The target was a DUF126 domain-containing protein from Acidimicrobiales.

Target sequence: MILIPDGTWLIPGPIDGASEFVRLDEPLSFWGGFDAATGTIIDRSHPQHGQSLAGKLVAMPGSKGSSGTPGVLGEAIRRGTGPSALIITKADINLVAGALTAAALYDSTCPILLVTQAAFDNLSEVSNET

Starting nanobody, numbered sequentially along the chain: QVQLQESGGGLVQAGDSLRLSCAASGRSISNDVVGWFRQAPGKEREFVAASPKGTYYADSVKGRFTISRNNAKNTVYLQMNSLKPEDTAVYYCVAVDKSKVGIIVLASDFEYWGQGTQVTVSS

A model of the two together, with the target as the first chain:
Amino acid sequence: MILIPDGTWLIPGPIDGASEFVRLDEPLSFWGGFDAATGTIIDRSHPQHGQSLAGKLVAMPGSKGSSGTPGVLGEAIRRGTGPSALIITKADINLVAGALTAAALYDSTCPILLVTQAAFDNLSEVSNET
Amino acid sequence: QVQLQESGGGLVQAGDSLRLSCAASGRSISNDVVGWFRQAPGKEREFVAASPKGTYYADSVKGRFTISRNNAKNTVYLQMNSLKPEDTAVYYCVAVDKSKVGIIVLASDFEYWGQGTQVTVSS
Repeated sequence: MILIPDGTWLIPGPIDGASEFVRLDEPLSFWGGFDAATGTIIDRSHPQHGQSLAGKLVAMPGSKGSSGTPGVLGEAIRRGTGPSALIITKADINLVAGALTAAALYDSTCPILLVTQAAFDNLSEVSNET
Repeated sequence: QVQLQESGGGLVQAGDSLRLSCAASGRSISNDVVGWFRQAPGKEREFVAASPKGTYYADSVKGRFTISRNNAKNTVYLQMNSLKPEDTAVYYCVAVDKSKVGIIVLASDFEYWGQGTQVTVSS
């Protein structure tokens, strides 16, 4: 369970699957920085290079969307190798477009929550009750 | 069906302590996510503390504030130590049945809100 006091759902929806949480130290570009086939960070300059995002709740400071991002994110959602949800600090049309496209084409979605930087900085994971 | 009533607010000096209480009625809140929000004049609402199974604190209050509850009294507390002028705000007690929330819990997911109690910290 993750408490986020003020957020805006850019893409609402249920979050199915694992409750594992990953907070990225830097923004990630899904175009060039993420491998949709494996669900891993492949940007060698990213401090979490090699980190799996597949099926996880992923929080990312800012965003680095590009026109290639919707295709990569959409393919990751289709394959089941993408995040279960994204928490971001800047609205990003490329991420939203990827999630909307996957929902329209594959009946699968990745919820996207926009939060303030202050809320992002206070994110912490609490163990689910047993 | 839950009513929340805060008490214990007031005017204090910087460095002082206060204990806020939140009495719940209508049903037991022992299985609820409970917490505290605050809002200073002209500022956005800010999370302070919550107690699901673990305990959450905003970074601005960690080490100074402690949330607790007494299930027998159906009451939630916020112990506020080492108060600073920036802690000046209206403090709201909040609750929601844990079964009604998913893995992400927003302020808007809290079904029950108290009326608020004013805390003013003078320098």

Every structure and binding outcome here was computed, and none was measured in an assay.

In the first round, Y56Q, D59Q and V105W together likely made the binder far looser than the starting baseline. The variant could not be placed reliably on the target. In the baseline, V105 of CDR3 hydrogen-bonded backbone to backbone with target I2 and I4, its side chain against M1 and L3. Y56 of CDR2 touched target L3 and V126 and bonded to the M1 backbone, while D59 was peripheral. Tryptophan may have been too bulky for that close pairing.

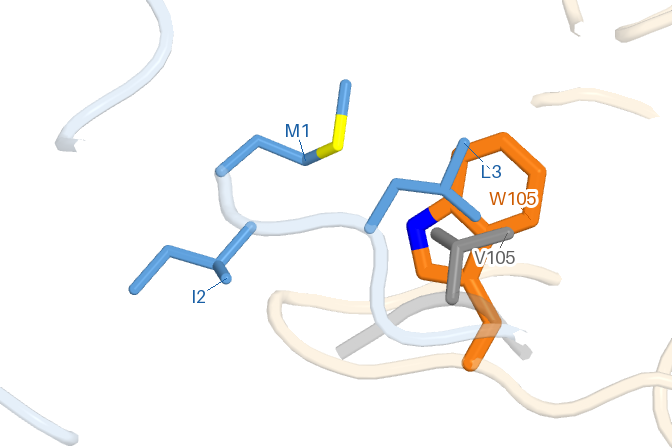
V105W beside target M1, I2 and L3, with the old side chain gray, the new one orange and target residues blue. Each close-up shows one of several predicted models, with close polar atoms joined by dashes; the text follows the consensus of the predictions, so the two can differ.

With A50T, Y56G and L106Y engineered in, the target was predicted to find the binder a much looser partner. No dependable pose emerged. A50 had only grazed target L3, but glycine removed the Y56 ring, and tyrosine put a larger, hydroxyl-bearing group where L106 of CDR3 had met hydrophobic target I4, W9 and L113.

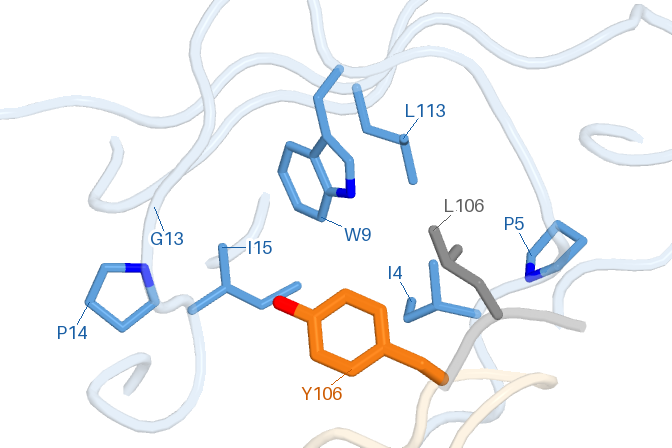
L106Y among target I4, P5, W9, G13, P14, I15 and L113.

Applied to the baseline, Y56F, I104L and F110N strongly disfavored predicted binding. The pose was again uncertain. Y56F removed a hydroxyl, I104L moved the branch of a CDR3 side chain nestled among target I4, W9, I15 and I87, and F110N replaced a ring against target L3 with a polar amide.

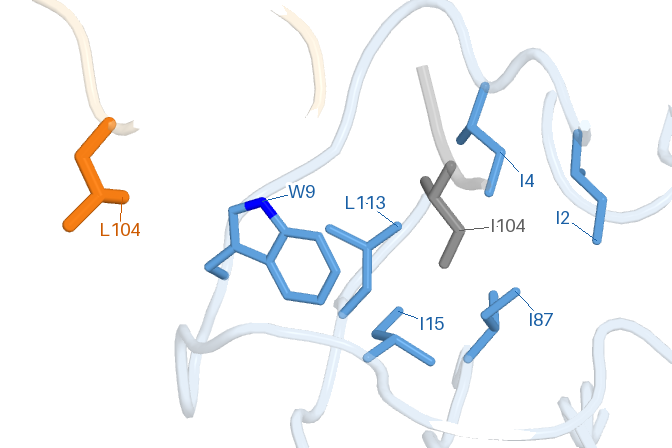
I104L, overlaid on the earlier pose, with target I2, I4, W9, I15, I87 and L113.

G54N, Y57D and I103K likely made the binder tighter. In CDR3, K103 kept isoleucine's backbone bond to target I2 and its contacts with I15 and L57, adding a hydrogen bond to the S19 backbone and a salt bridge to E125. Lysine plausibly suited this spot because its stem can lie on hydrophobic surface while its tip reaches polar partners. In CDR2, N54 newly touched target V126, and D57 skimmed S124. Framework R45 also paired with target D6, though F110 left L3. The three edits, inseparable in their effects, entered the baseline.

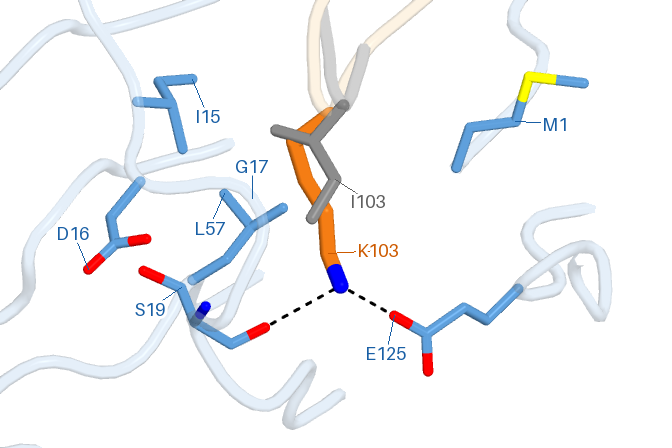
I103K with target M1, I15, D16, G17, S19, L57 and E125.

With K53V, T55D and I104V, the target was expected to find the binder an essentially unchanged partner. The pose shifted, and CDR2 position 53 traded target E129 for L3, while position 55 stayed out of steady contact. V104 kept target I4 and I15 but lost W9, L57, I87 and L113. New backbone bonds, from N54 to target M1 and K103 to target I15, may have compensated. The baseline stood.

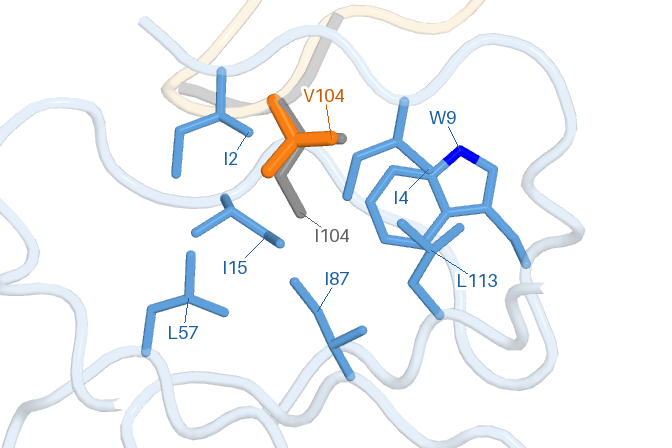
I104V with target I2, I4, W9, I15, L57, I87 and L113.

A50G, P52G and K53V favored predicted binding. The binder settled into a different pose, with V53 abandoning target E129 to lie against M1 and V126 and pair with the M1 backbone. N54 gained a hydrogen bond to the target L3 backbone, and V33 of CDR1 reached L3, although the R45 salt bridge was lost. The glycines made little contact themselves, so they may have given CDR2 the room and flexibility to fit the target's N-terminus. All three edits were carried forward.

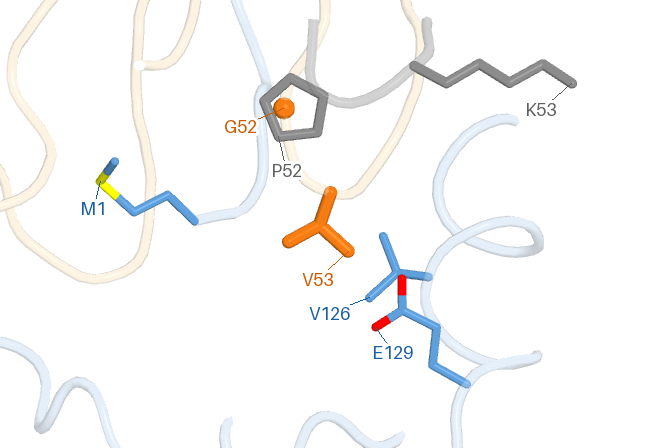
K53V and P52G with target M1, V126 and E129, the old binder overlaid on the new pose.

G50W, V105M and A107F likely left the binder far looser than this new baseline. W50 reached target M1, L3 and V126, and F107 in CDR3 spread across L3 through D6. But the pose moved: position 105 lost target L3, V33 lost M1 and L3, and framework F47 lost P5. The large rings seem to have displaced an existing fit.

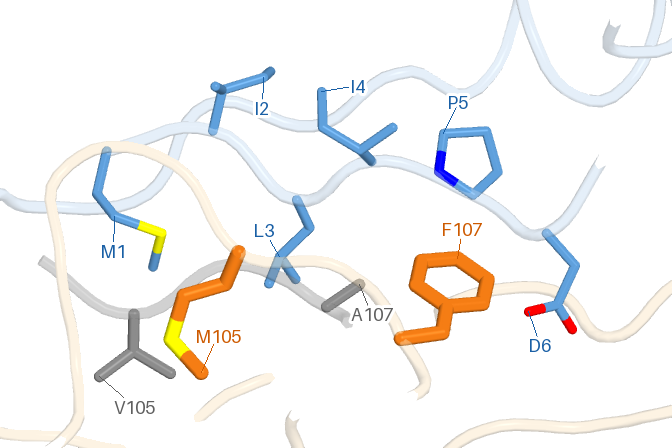
V105M and A107F with target M1 through D6, the old binder overlaid on the new pose.

Given N31E, T55V and D97P, the binder was modelled as a much looser partner. It had no trustworthy placement. N31 in CDR1 and D97 in CDR3 had only brushed target M1, whereas T55 had been hydrogen-bonding to target N122 and E125. Those bonds involved backbone, so losing threonine's hydroxyl was no clear explanation; proline might instead have distorted CDR3.

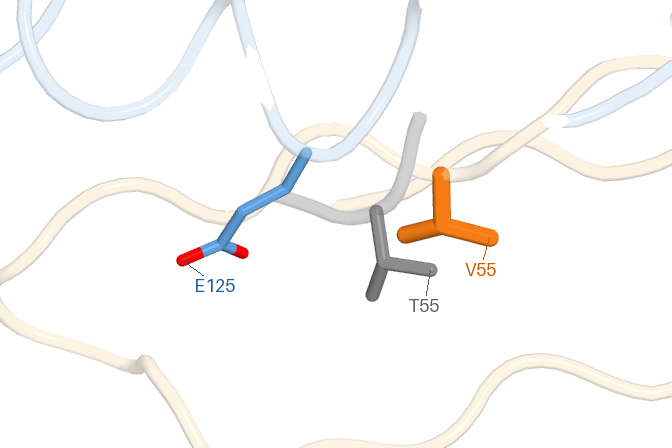
T55V beside target E125.

Applied to the baseline, N54E, I104V and F110H weighed heavily against predicted binding. The complex was poorly defined. N54 had bonded to target N122 and the L3 backbone, and glutamate, being longer, unable to donate a side-chain hydrogen bond and near acidic target E125, looked a poor substitute. Histidine also made the contact with target L3 more polar. I104V had already been tolerated in other company.

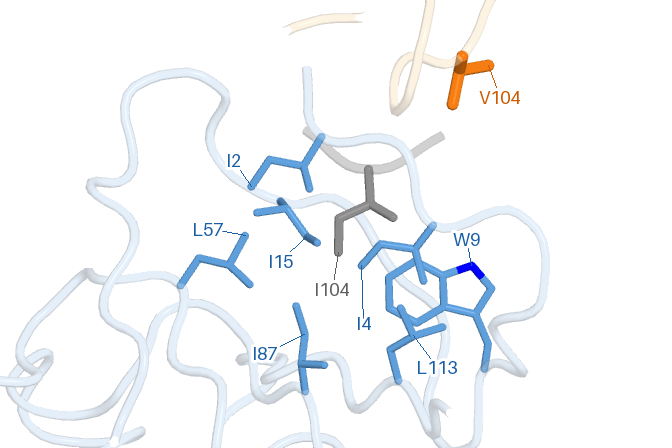
I104V, overlaid on the earlier pose, with target I2, I4, W9, I15, L57, I87 and L113.

T55V, L106Q and F110M likely loosened binding greatly. No convincing pose was found. Glutamine brought an amide to the largely nonpolar patch of target I4, G7, W9 and L113, and methionine replaced the ring against target L3. T55V had now accompanied a large drop twice, though never alone.

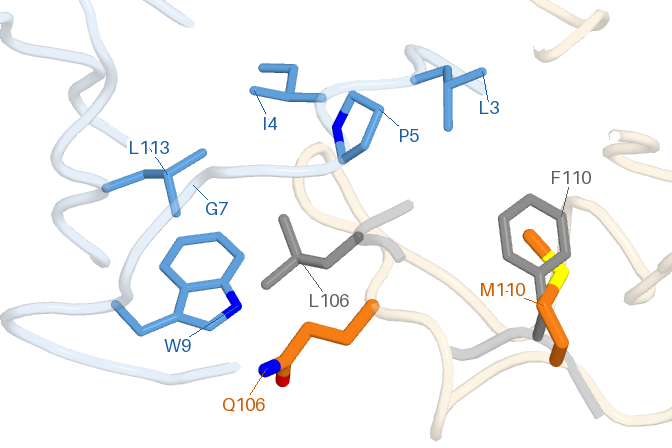
L106Q and F110M, overlaid on the earlier pose, with target L3, I4, P5, G7, W9 and L113.

With G50H, K103L and I104F built in, the target was predicted to find a far looser partner. L103 retained only the backbone bond to target I2, giving up lysine's side-chain contacts and its bonds to the G17 and S19 backbone. F104 left target W9, I87 and L113 for I2, A18 and F21, while H50 scarcely met the target. The pose shifted and V53 lost its bond to target M1, perhaps because the added bulk did not fit.

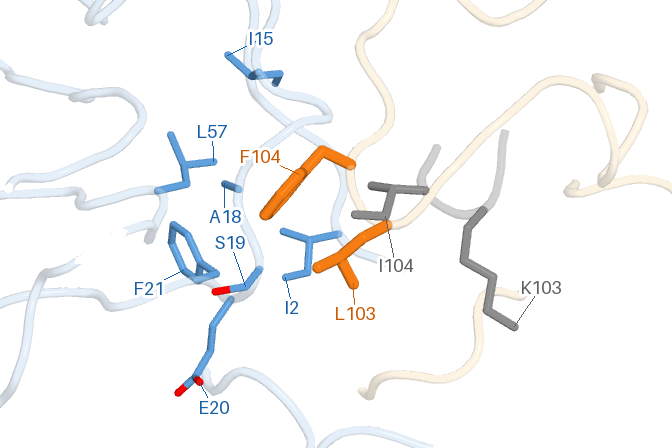
I104F and K103L with target I2, I15, A18, S19, E20, F21 and L57, the old binder overlaid on the new pose.

G52Y, I104M and L106N sharply disfavored predicted binding. The binder's position could not be established. Tyrosine may have crowded CDR2 beside target M1, and both aliphatic residues facing target W9 had changed, one becoming unbranched and the other polar.

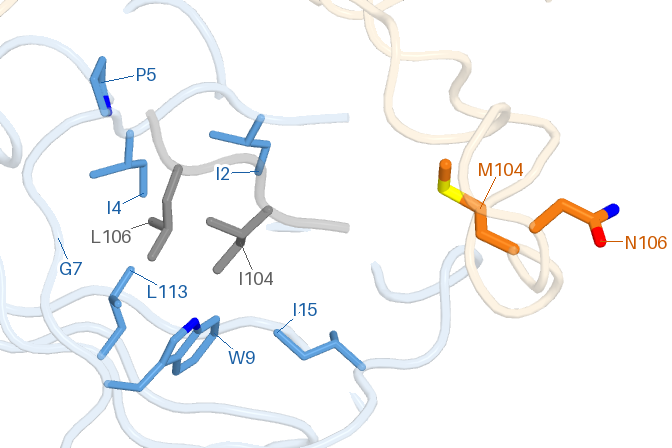
I104M and L106N, overlaid on the earlier pose, with target I2, I4, P5, G7, W9, I15 and L113.

D97E, V101M and L106F likely made the binder looser. F106 still met target I4, W9 and L113 but no longer G7. M101 lost valine's contact with target M1, and E97 remained marginal. Over in CDR2, N54 and T55 both lost their bonds to target N122, suggesting that these CDR3 changes disturbed the wider fit.

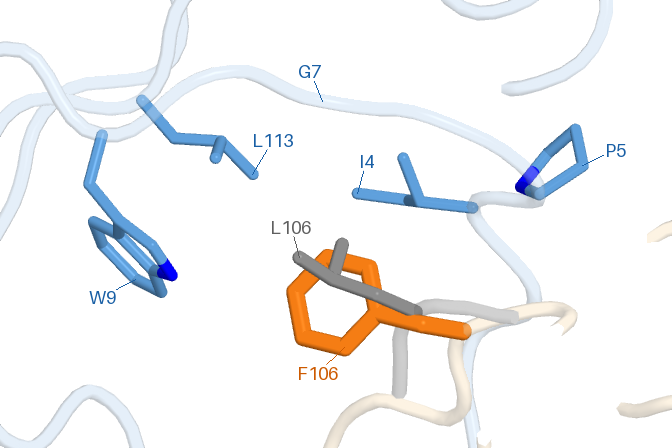
L106F with target I4, P5, G7, W9 and L113.

With G52L, Y56R and V101P, the target was expected to find the binder a far looser partner. L52 gained contact with target M1, but V53 lost both its contact and its backbone bond there, as though leucine had displaced it. R56 hardly reached target L3, where tyrosine had covered L3 and P5, and P101 only skimmed M1.

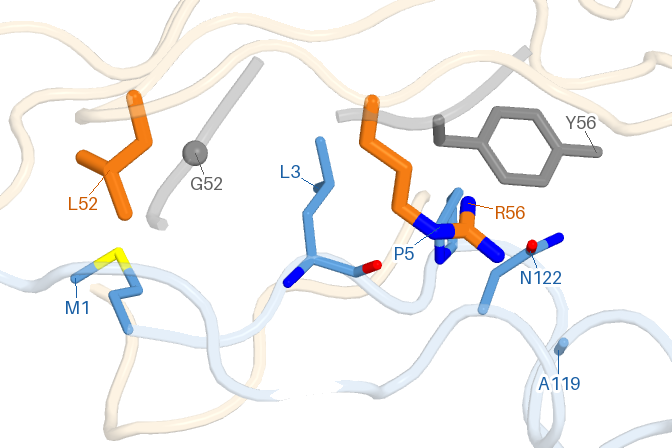
Y56R and G52L with target M1, L3, P5, A119 and N122.

Applied to the baseline, V53L, N54W and I104V strongly disfavored computed binding. L53 touched target M1 but lost V126 and the backbone bond. W54 met target S127, forfeiting asparagine's bonds to L3 and N122, and V104 again kept just I4 and I15. Since T55 and Y56 also lost contacts, enlarging CDR2 was the more plausible cause.

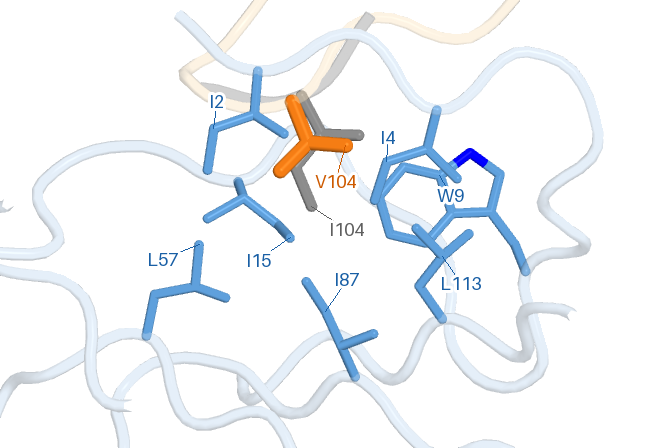
I104V with target I2, I4, W9, I15, L57, I87 and L113.

V34I, K98R and I104V likely made the binder tighter. I34 in CDR1 had no steady target contact, and R98 in CDR3 lay against target M1 as lysine had. V104 again drew back to target I4 and I15, while K103 gained a backbone bond to I15 and lost its bond to G17. N54 added contact with target E125, and V101 left M1. The I15 bond appeared in every placed V104 variant, so valine may let the loop sit closer, but the contacts did not fully explain the gain. This trio joined the baseline.

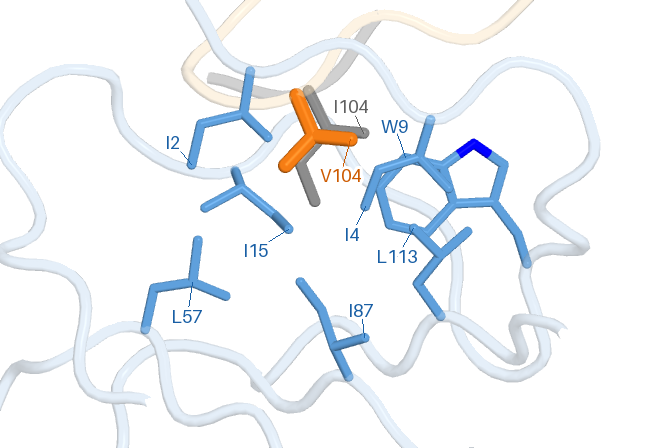
I104V with target I2, I4, W9, I15, L57, I87 and L113.

With D32Y, N54Y and F110P introduced, the binder was predicted to be a much looser partner. No reliable pose resulted. D32 in CDR1 had been at the fringe of target M1, but tyrosine replaced the compact amide bridging target L3 and N122, and proline removed the F110 ring from L3 while constraining the backbone.

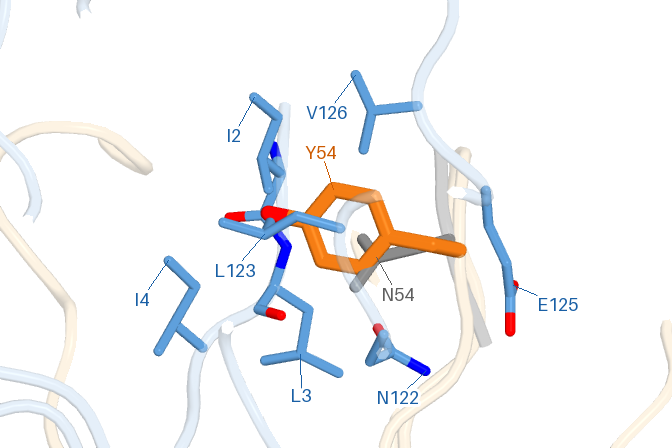
N54Y, overlaid on the earlier pose, with target I2, L3, I4, N122, L123, E125 and V126.

V33T, R98G and L106V disfavored predicted binding. V106 preserved leucine's contacts with target G7, W9 and L113, but T33 lost target M1 and G98 all but lost it. V101 returned to M1, yet T55 let go of target N122 and E125. Thinner coverage of M1 may have contributed.

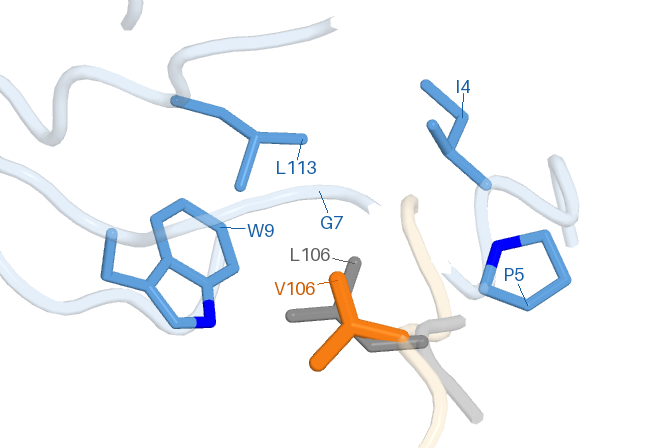
L106V with target I4, P5, G7, W9 and L113.

The best design overall carried V34I, A50G, P52G, K53V, G54N, Y57D, K98R, I103K and I104V. It had a confidently modelled interface and was predicted to bind far better than the start.

Final sequence: QVQLQESGGGLVQAGDSLRLSCAASGRSISNDVIGWFRQAPGKEREFVAGSGVNTYDADSVKGRFTISRNNAKNTVYLQMNSLKPEDTAVYYCVAVDRSKVGKVVLASDFEYWGQGTQVTVSS

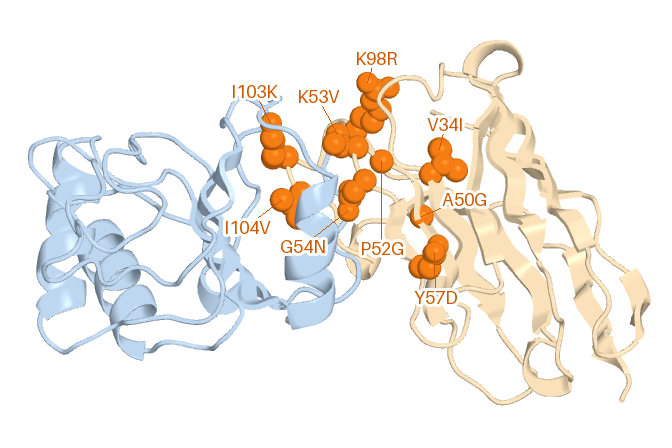
The whole final complex, target pale blue and binder pale orange, with side chains that differ from the start as orange spheres.

The predictions favored a binder that grips the target's N-terminus from both CDR2 and CDR3. Binder positions 53, 103, 105 and 107 paired with the backbone of target M1, I2, I4 and P5, while V33, F47, V53, Y56, R98, V105 and F110 covered the hydrophobic M1, L3 and P5. The surface around target I4, W9, I15 and L113 suited modest aliphatic residues, valine at 104 and leucine at 106. Polar chemistry belonged alongside: lysine at 103 reaching target backbone, and asparagine at 54 and threonine at 55 by target N122 and E125, with glycines at 50 and 52 leaving room.

The predictions disfavored bulk at binder positions 50, 52, 54 and 105, aromatics at 104, 106 and 107, polar residues at 106, and loss of Y56 or F110. Because every edit came in a group, these preferences remain inferences rather than isolated effects.